# Shaping a nanobody against a CRM domain-containing protein

Our target is a CRM domain-containing protein from the Terrabacteria group.

Target sequence: MLTTKQKCELRSLAQTIKPVFQIGKEGITENMARDILAYLNKNELMKISILQNCSLTKEEATSELEALDITVVQKIGRQLVCYKQSDNAKKPIIFEK

Starting nanobody, numbered sequentially along the chain: QVQLVESGGGVVQPGRSLRLSCAASGFASGDFAMGWYRQAPGKQRELVASIKIVTGDTNYADSVKGRFTISRDNSKNTMYLQMNSLKPEDTAVYYCAKGRDLTKGDPKYWGQGTQVTVSS

Here is the predicted structure of the unmutated complex.
């Protein structure tokens, strides 16, 4: 559980982040899911975009990511801001008290 | 479209083992949970075991913990249920299922079912 304050902190950090994954025609494949989890293991925070040729709604994509224990903290246009805490992060996100 | 084909059911004596197989084919976005349900005569279908394909996380019904083991061969896209120390109460039609998170009651795809009978 992320608090409302922590979600706001994550949204602020994400303002300068560019999408690192693009969900296309095939949706979130098994290989993409592995790559997403590996990325979050090192970085904790990312943006992912939903391409125009993808039939998934933001809500469907959010549900698929949440099934991987990923938190979607913001939905902006066709982009999702995603967070997963990791003990192996290169630069761990530290929340303010 | 996802297809699921079960095999390995049969009639066995109590205390014996069976291994069920579920071959999966086709594609489904984000549906990385697979598992086994069973339905005995006059009872509701219940989740027996599940595995999350990407993480490897497993879940078992209390009635089968320690006796049943779910696994997956990633190279063959085939899921297995090893059923040891079988009891008459395990008699049921066993169904392979796939979906987003089977522990939350969200199967999207079902196999045809395979009968397991444990007769005393």
């Amino acid at each position: 559980m992320l608090t409302t304050k922590q979600k706001c902190e994550l949204r602020s950090l994400a303002q300068t982040i560019k999408p690192v994954f693009q969900i296309g025609k095939e949706g979130i494949t098994e290989n993409m899911a592995r790559d997403i989890l590996a990325y979050l293991n090192k970085n904790e925070l990312m943006k992912i975009s939903i391409l125009q040729n993808c039939s998934l709604t933001k809500e469907e994509a959010t549900s698929e990511l949440e099934a991987l224990d990923i938190t979607v903290v913001q939905k902006i246009g066709r982009q999702l801001v995603c967070y997963k805490q990791s003990d192996n992060a290169k630069k761990p996100i530290i929340f303010e008290k | 479209q996802v297809q699921l084909v079960e095999s390995g059911g049969g009639v066995v004596q109590p205390g014996r083992s069976l291994r069920l197989s579920c071959a999966a084919s086709g594609f489904a976005s984000g549906d990385f949970a697979m598992g086994w349900y069973r339905q005995a005569p006059g009872k509701q279908r219940e989740l027996v075991a599940s595995i999350k394909i990407v993480t490897g996380d497993t879940n078992y019904a209390d009635s089968v913990k320690g006796r049943f083991t779910i696994s997956r061969d990633n190279s063959k896209n085939t899921m297995y249920l090893q059923m040891n120390s079988l009891k008459p109460e395990d008699t049921a039609v066993y169904y392979c299922a796939k979906g987003r998170d089977l522990t939350k009651g969200d199967p999207k795809y079902w196999g045809q079912g395979t009968q397991v009978t444990v007769s005393s």

Every structure and binding outcome we discuss is computed, and none is measured in the lab.

## Trial 1

We begin by changing the binder's phenylalanine 27 to leucine and valine 54 to glutamate. The predicted binding call is a loss. In the starting binder, Phe27 in CDR1 rests against target Glu26 and Thr29, and Val54 in CDR2 against target Ala33 and Arg34. The variant has no reliable placement, so we can only infer that shrinking one contact or charging the other is costly.

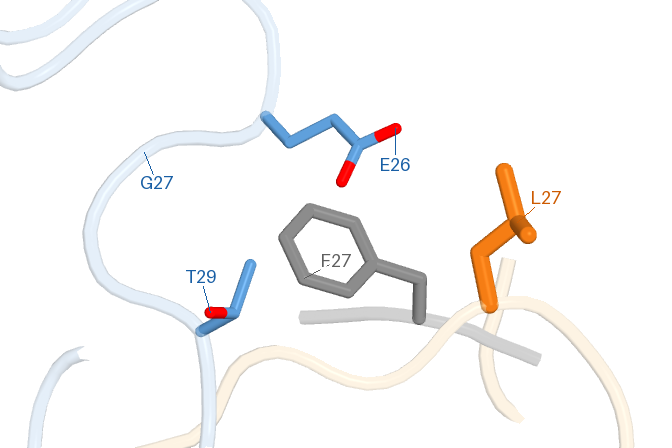
Phenylalanine 27 to leucine, overlaid on the earlier pose, with the old side chain gray, the new one orange, and target Glu26, Gly27 and Thr29 blue. Here and below, any dashes link polar atoms that lie close in one sampled model; a bond that most other predictions lack is treated as absent in the text.

## Trial 2

Now take phenylalanine 27 to leucine, serine 29 to arginine, glycine 30 to asparagine and phenylalanine 32 to leucine. The computed effect on binding is negative. Look at what CDR1 does beforehand: Ser29 hydrogen-bonds to target Glu64 and the Ile28 backbone, Gly30 pairs its backbone with that same isoleucine, and Phe32 packs alongside. The new pose is uncertain, but larger residues at 29 and 30 may obstruct this close approach.

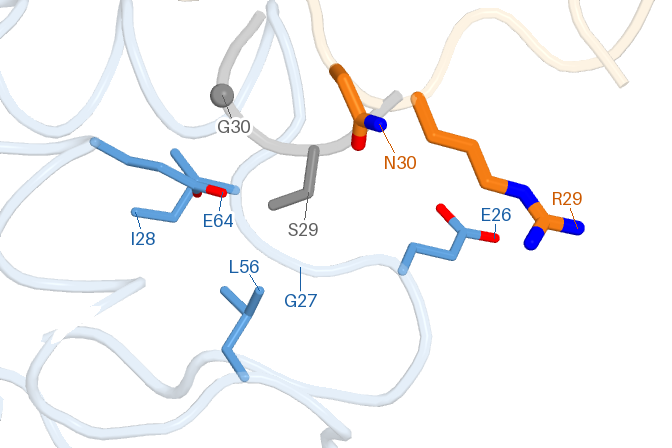
Serine 29 to arginine and glycine 30 to asparagine, overlaid near target Ile28 and Glu64.

## Trial 3

When we change serine 29 to isoleucine, glycine 30 to aspartate, isoleucine 53 to asparagine and valine 54 to glutamine, binding is expected to weaken. No trustworthy complex emerges. Isoleucine lacks serine's hydroxyl, and aspartate could put negative charge near target Glu64, but we cannot separate these effects from the CDR2 changes.

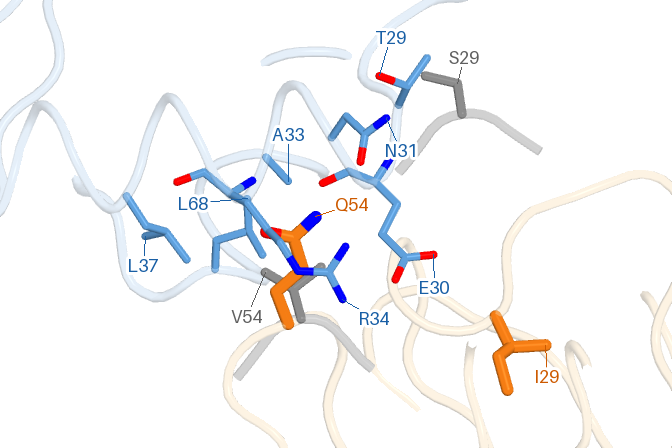
Valine 54 to glutamine and serine 29 to isoleucine, overlaid with target Ala33, Arg34 and Leu37.

## Trial 4

The sequence carrying serine 29 to isoleucine, phenylalanine 32 to aspartate, valine 54 to threonine and arginine 100 to glycine is predicted to bind more loosely. Beforehand, Arg100 in CDR3 hydrogen-bonds to target Ser63 and forms a salt bridge with target Glu64. That side chain disappears, and an acid replaces the ring lying on target Ile28 and Ala33. Either could matter, but the pose is unresolved.

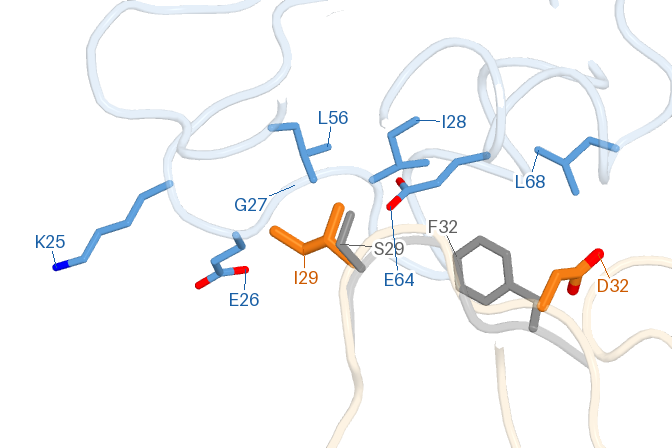
Serine 29 to isoleucine and phenylalanine 32 to aspartate, overlaid near target Ile28, Glu64 and Leu68.

## Trial 5

For serine 29 to asparagine with isoleucine 53 to proline, the prediction is a loss in binding. Binder Ile53 only grazes target Glu30 and Arg34. With no dependable new structure, we can speculate that proline distorts CDR2, or that asparagine is too long to reproduce serine's hydrogen bonds.

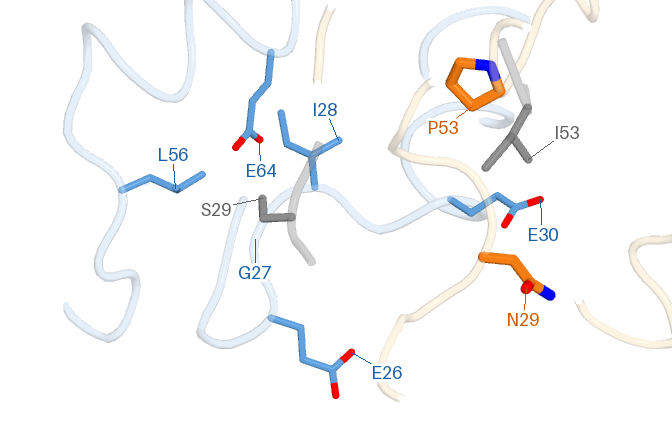
Serine 29 to asparagine and isoleucine 53 to proline, overlaid near target Ile28, Glu30 and Glu64.

## Trial 6

Next come alanine 28 to glycine and phenylalanine 32 to tryptophan. The modelled effect on binding is positive, and both changes enter the running best. Binder position 28 makes no consistent contact either way. The larger ring at 32 leaves target Glu30, reaches Ala67 and Leu68, and hydrogen-bonds to the Glu64 backbone, which phenylalanine's ring cannot do. Binder Val54 also meets target Leu68. It is tempting to credit tryptophan, but glycine's flexibility may contribute.

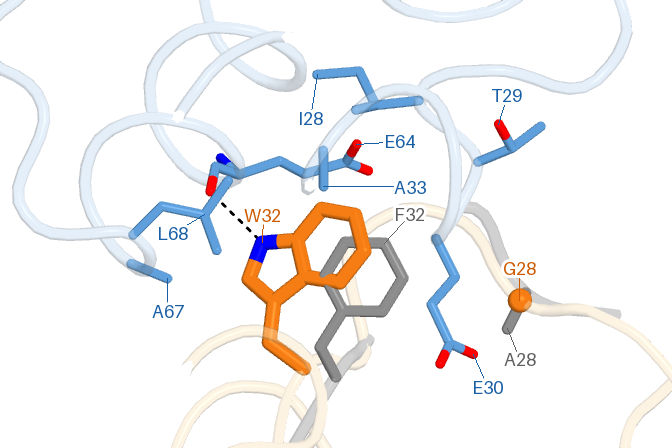
Phenylalanine 32 to tryptophan and alanine 28 to glycine, with target Ile28, Glu64, Ala67 and Leu68.

## Trial 7

When we apply isoleucine 53 to phenylalanine and valine 54 to leucine, binding is expected to weaken sharply. In the running best, Ile53 lies against target Glu30 and its backbone bonds to target Arg34, while Val54 nestles among target Ala33, Arg34 and Leu68. Both replacements are hydrophobic but larger, so crowding is plausible, though the variant cannot be placed reliably.

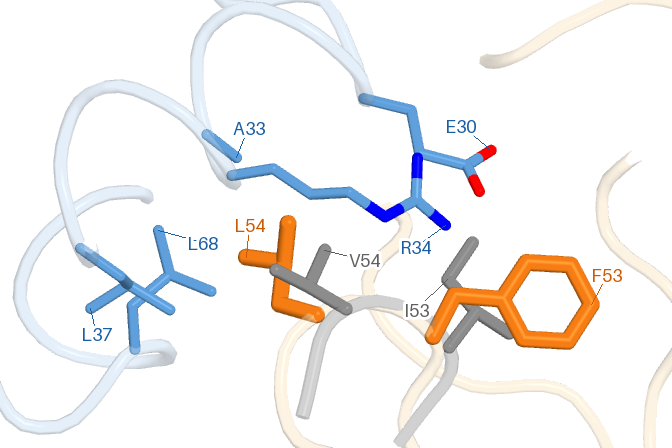
Valine 54 to leucine and isoleucine 53 to phenylalanine, overlaid near target Glu30, Ala33 and Arg34.

## Trial 8

The sequence with isoleucine 53 to leucine and threonine 55 to valine is predicted to bind about as tightly, so the running best stands. Binder Leu53 keeps isoleucine's contacts, and position 55 still only brushes target Leu37. Elsewhere, gains and losses may cancel: for example, binder Gly30 gains a hydrogen bond to target Glu64 while binder Trp32 loses its own.

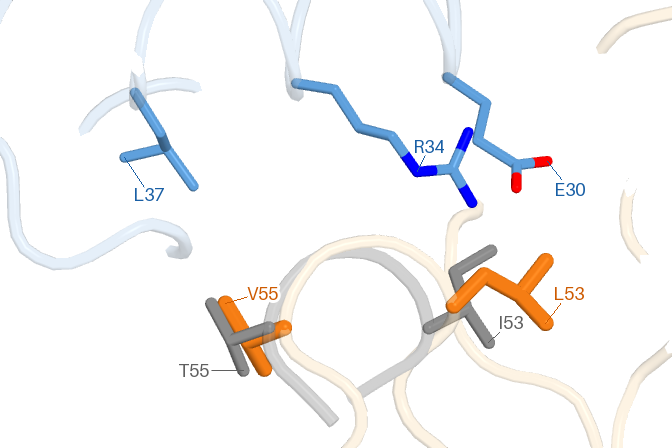
Isoleucine 53 to leucine and threonine 55 to valine, with target Glu30, Arg34 and Leu37.

## Trial 9

Consider phenylalanine 27 to valine, glycine 30 to arginine, valine 54 to leucine and threonine 55 to serine. The predicted binding call is a large loss, with no convincing pose. Arginine may not fit where binder Gly30 skims target Ile28 and Glu64. Leucine at 54 recurs from trial 7, though neither trial isolates it.

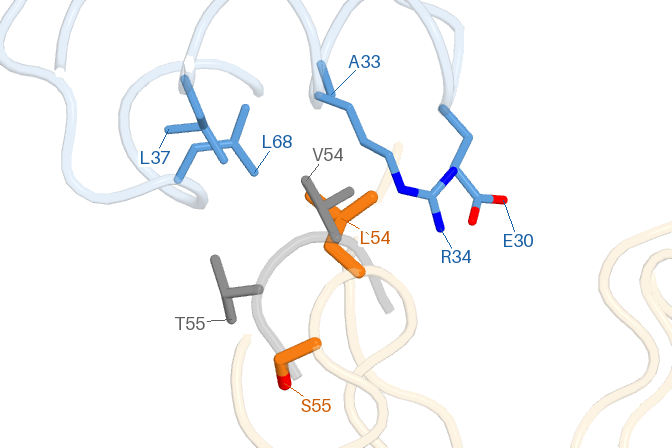
Valine 54 to leucine and threonine 55 to serine, with target Ala33, Arg34 and Leu37.

## Trial 10

Here we change phenylalanine 27 to threonine, aspartate 31 to leucine, tryptophan 32 to phenylalanine and arginine 100 to lysine. The computed effect on binding is strongly positive, and all four enter the running best.

Binder Thr27 gives up the old ring's packing, and Leu31 only brushes target Glu30. Binder Phe32 sits among target Ile28, Ala33, Glu64 and Leu68, while Lys100 keeps arginine's contacts with target Ser63, Glu64 and Ala67. Notice binder Gly30: its backbone now bonds to both target Ile28 and Glu64, although CDR2 gives up some contacts. Perhaps CDR1 seats better, and shedding an aspartate suits this acidic surface, but no single change can take the credit.

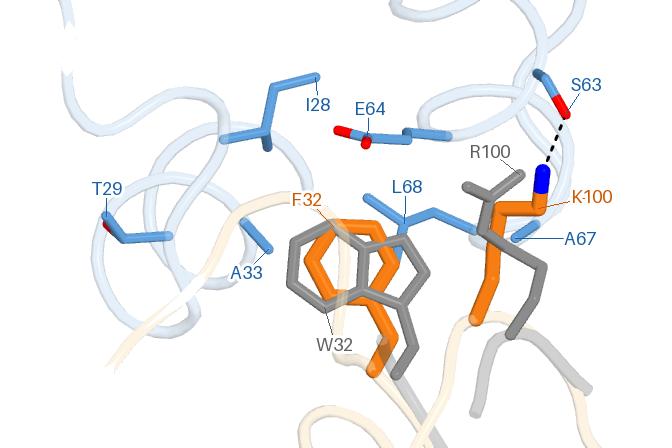
Tryptophan 32 to phenylalanine and arginine 100 to lysine, with target Ile28, Ser63, Glu64 and Leu68.

## Trial 11

When we change serine 29 to glycine and glycine 30 to leucine, binding is expected to weaken greatly. We remove the hydroxyl beside target Ile28 and Glu64, and add bulk where the two backbones meet. Either might unseat CDR1, though the modelled complex is too uncertain to show how.

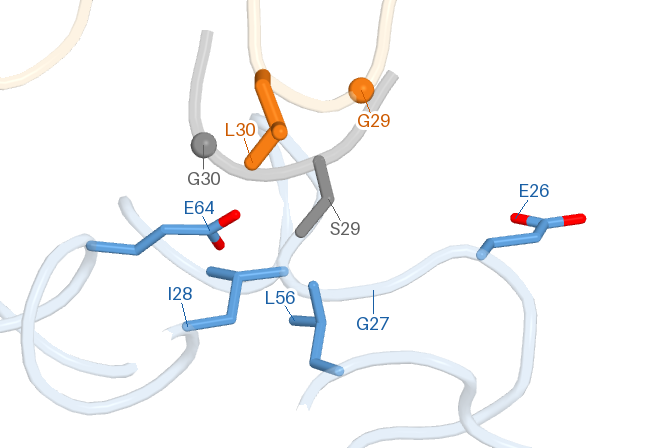
Serine 29 to glycine and glycine 30 to leucine, with target Gly27, Ile28 and Glu64.

## Trial 12

The sequence carrying glycine 28 to alanine and proline 107 to alanine is predicted to bind far more loosely. Neither position holds the target firmly, yet binder Gly30 and Phe32 both lose contact with target Glu64. The effect seems indirect: glycine may permit a loop shape that alanine resists, or proline may brace CDR3.

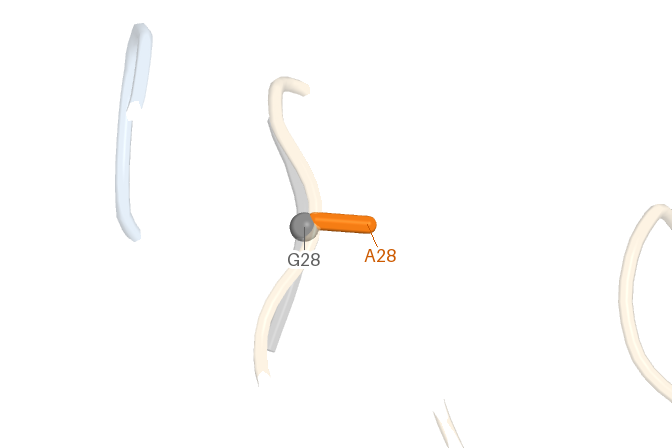
Glycine 28 to alanine, with no target residue near enough to draw.

## Trial 13

For threonine 27 to phenylalanine, leucine 31 to alanine, alanine 33 to proline and aspartate 106 to alanine, the prediction is a large loss in binding. The nanobody shifts. Its Phe27 meets target Glu26, its Ala31 meets target Glu64 and Leu68, and its Lys100 pairs with target Glu66. But binder Ser29 loses its packing and hydrogen bonds, and the new contacts apparently cannot compensate.

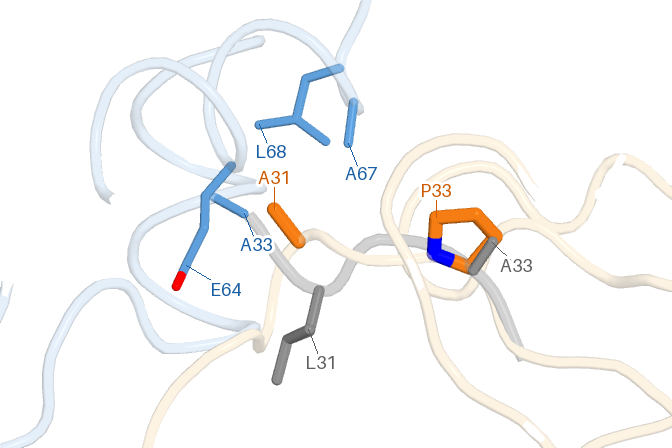
Leucine 31 to alanine and alanine 33 to proline, with the old binder overlaid on the new pose near target Glu64, Ala67 and Leu68.

## Trial 14

Now we try leucine 31 to tryptophan and lysine 98 to glutamate. The modelled effect on binding is strongly negative. In the running best, Lys98 in CDR3 forms a salt bridge with target Glu30, so reversing its charge probably brings repulsion. Tryptophan may also crowd the interface, and without a credible pose we cannot choose between them.

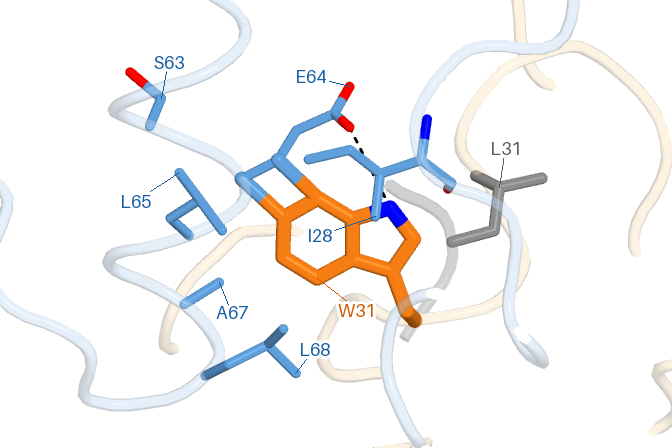
Leucine 31 to tryptophan, with target Ile28, Glu64 and Leu68.

## Trial 15

With threonine 27 to phenylalanine, glycine 28 to alanine, aspartate 101 to serine and threonine 103 to serine, binding is expected to weaken steeply. Binder Phe27 regains target Glu26 and Thr29, and the CDR3 positions have little contact to lose. As in trial 12, however, binder Gly30 and Phe32 let go of target Glu64, which casts suspicion on the shared alanine at 28.

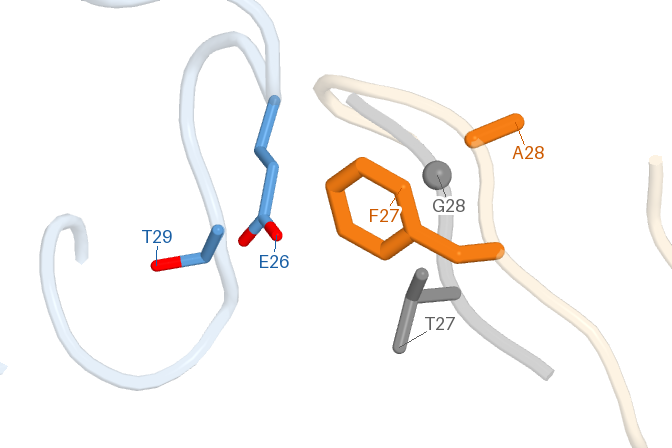
Threonine 27 to phenylalanine and glycine 28 to alanine, with target Glu26 and Thr29.

## Trial 16

The sequence with glycine 28 to alanine and serine 29 to glycine is predicted to bind much more loosely. Binder Gly29 bonds to the backbone of target Glu26, giving up serine's partners. Binder Gly30 and Phe32 again lose target Glu64, and binder Val54 leaves target Leu37. A glycine one place along seems no substitute for the glycine–serine pair.

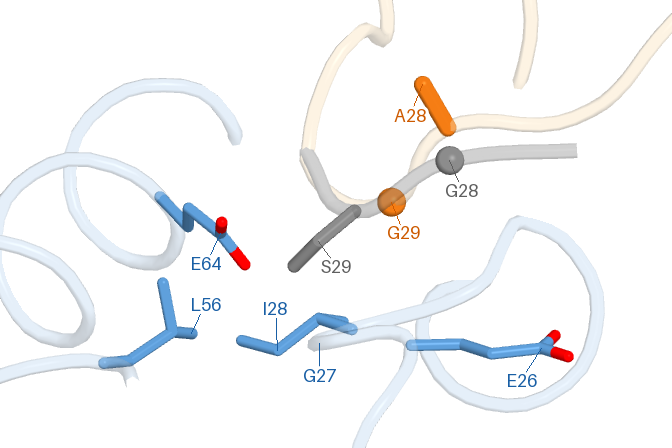
Serine 29 to glycine and glycine 28 to alanine, with target Glu26, Ile28 and Glu64.

## Trial 17

For serine 29 to asparagine and lysine 52 to glutamate, the computed binding call is a large loss. Binder Asn29 turns to target Glu26 and Thr29, and position 52 in CDR2 forfeits its salt bridge with target Asp69. The same contacts with target Glu64 and Leu37 vanish as in trial 16, so keeping binder Gly28 does not guarantee them.

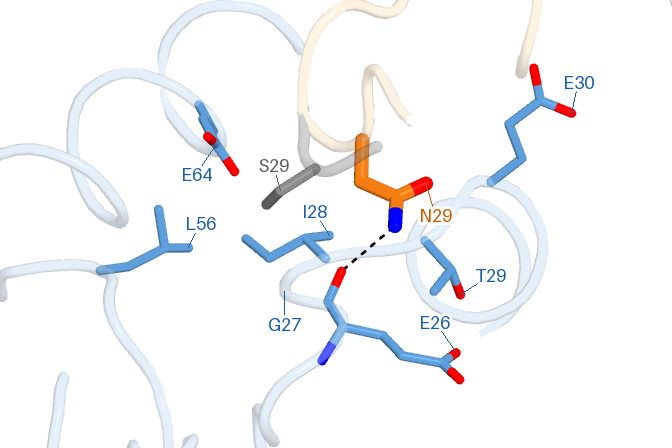
Serine 29 to asparagine, with target Glu26, Ile28, Thr29 and Glu64.

## Trial 18

Take serine 29 to arginine with phenylalanine 32 to tryptophan. The predicted effect on binding is strongly negative. Binder Arg29 reaches target Ser55 and Leu56, and Trp32 packs broadly, but binder Gly30 loses its bonds to target Ile28 and Glu64. Since tryptophan accompanies a gain in trial 6, arginine is the likelier cause, although the surrounding loop now differs.

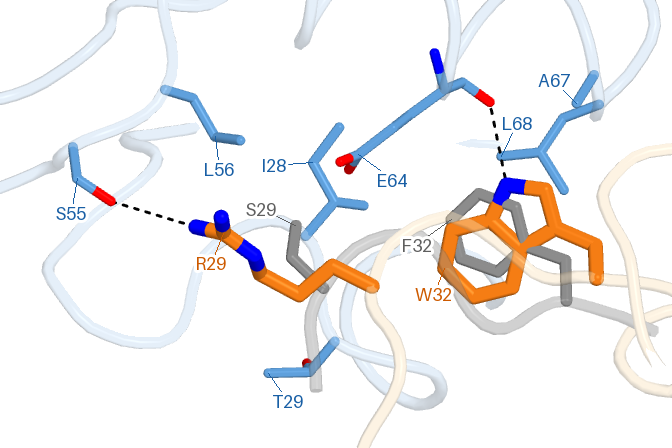
Phenylalanine 32 to tryptophan and serine 29 to arginine, with target Ile28, Ser55, Leu56 and Glu64.

## Trial 19

When we change serine 29 to tyrosine, glycine 30 to glutamate, leucine 31 to tyrosine and phenylalanine 32 to lysine, binding is expected to weaken greatly. No clear pose results. Plausibly, large residues block the backbone approach, and lysine's charge is poorly suited to target Ile28, Ala33 and Leu68.

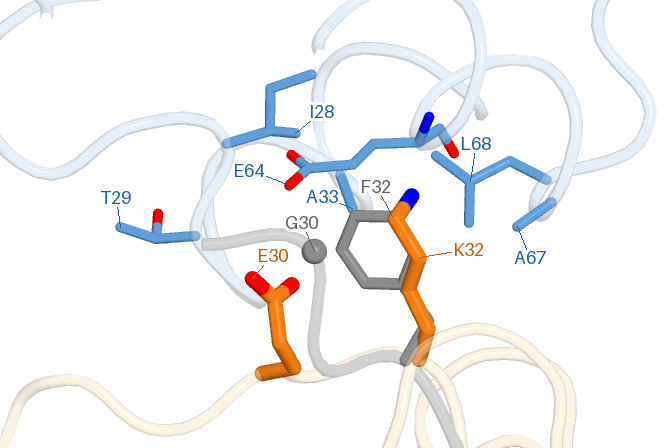
Phenylalanine 32 to lysine and glycine 30 to glutamate, overlaid near target Ile28, Ala33, Glu64 and Leu68.

## What this target wants

The overall best is the design from trial 10. Relative to the start, it carries phenylalanine 27 to threonine, alanine 28 to glycine, aspartate 31 to leucine and arginine 100 to lysine. Its predicted binding is far better, with moderate confidence in the interface.

Final nanobody: QVQLVESGGGVVQPGRSLRLSCAASGTGSGLFAMGWYRQAPGKQRELVASIKIVTGDTNYADSVKGRFTISRDNSKNTMYLQMNSLKPEDTAVYYCAKGKDLTKGDPKYWGQGTQVTVSS

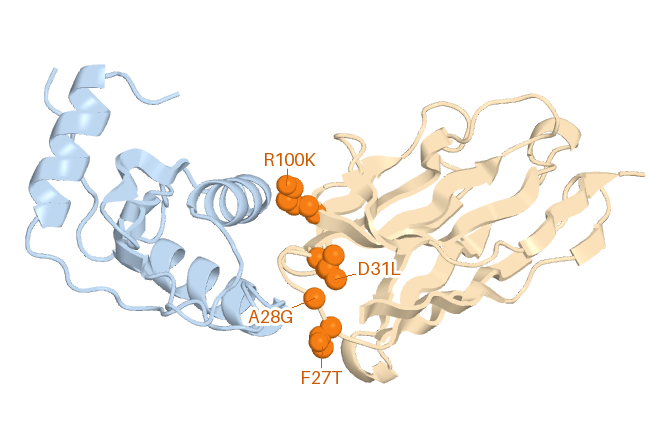
The whole final complex, with the target pale blue, the binder pale orange and the side chains that differ from the start as orange spheres.

So what do the predictions favor? First, they favor a CDR1 that lies close against target Ile28 and Glu64. The binder supplies a small hydroxyl at Ser29, an unobstructed backbone at Gly30 and probably useful flexibility at Gly28. An aromatic ring at 32 covers the hydrophobic patch of target Ile28, Ala33 and Leu68, while a ring at binder 27 appears dispensable.

Second, they favor modest aliphatic side chains in CDR2: isoleucine or leucine at 53 against target Glu30, and valine at 54 against target Arg34 and Leu37.

Third, they favor positive residues facing the target's acids. Binder Lys52 pairs with target Asp69, binder Lys98 and framework Arg72 pair with target Glu30, and binder Lys100 lies along target Ser63, Glu64 and Ala67.

Because every trial combines changes, these preferences remain inferences. With that caution, the predictions favor designs that avoid bulk at binder positions 28 to 30 and 54, charge at 32, and acids at 52 and 98.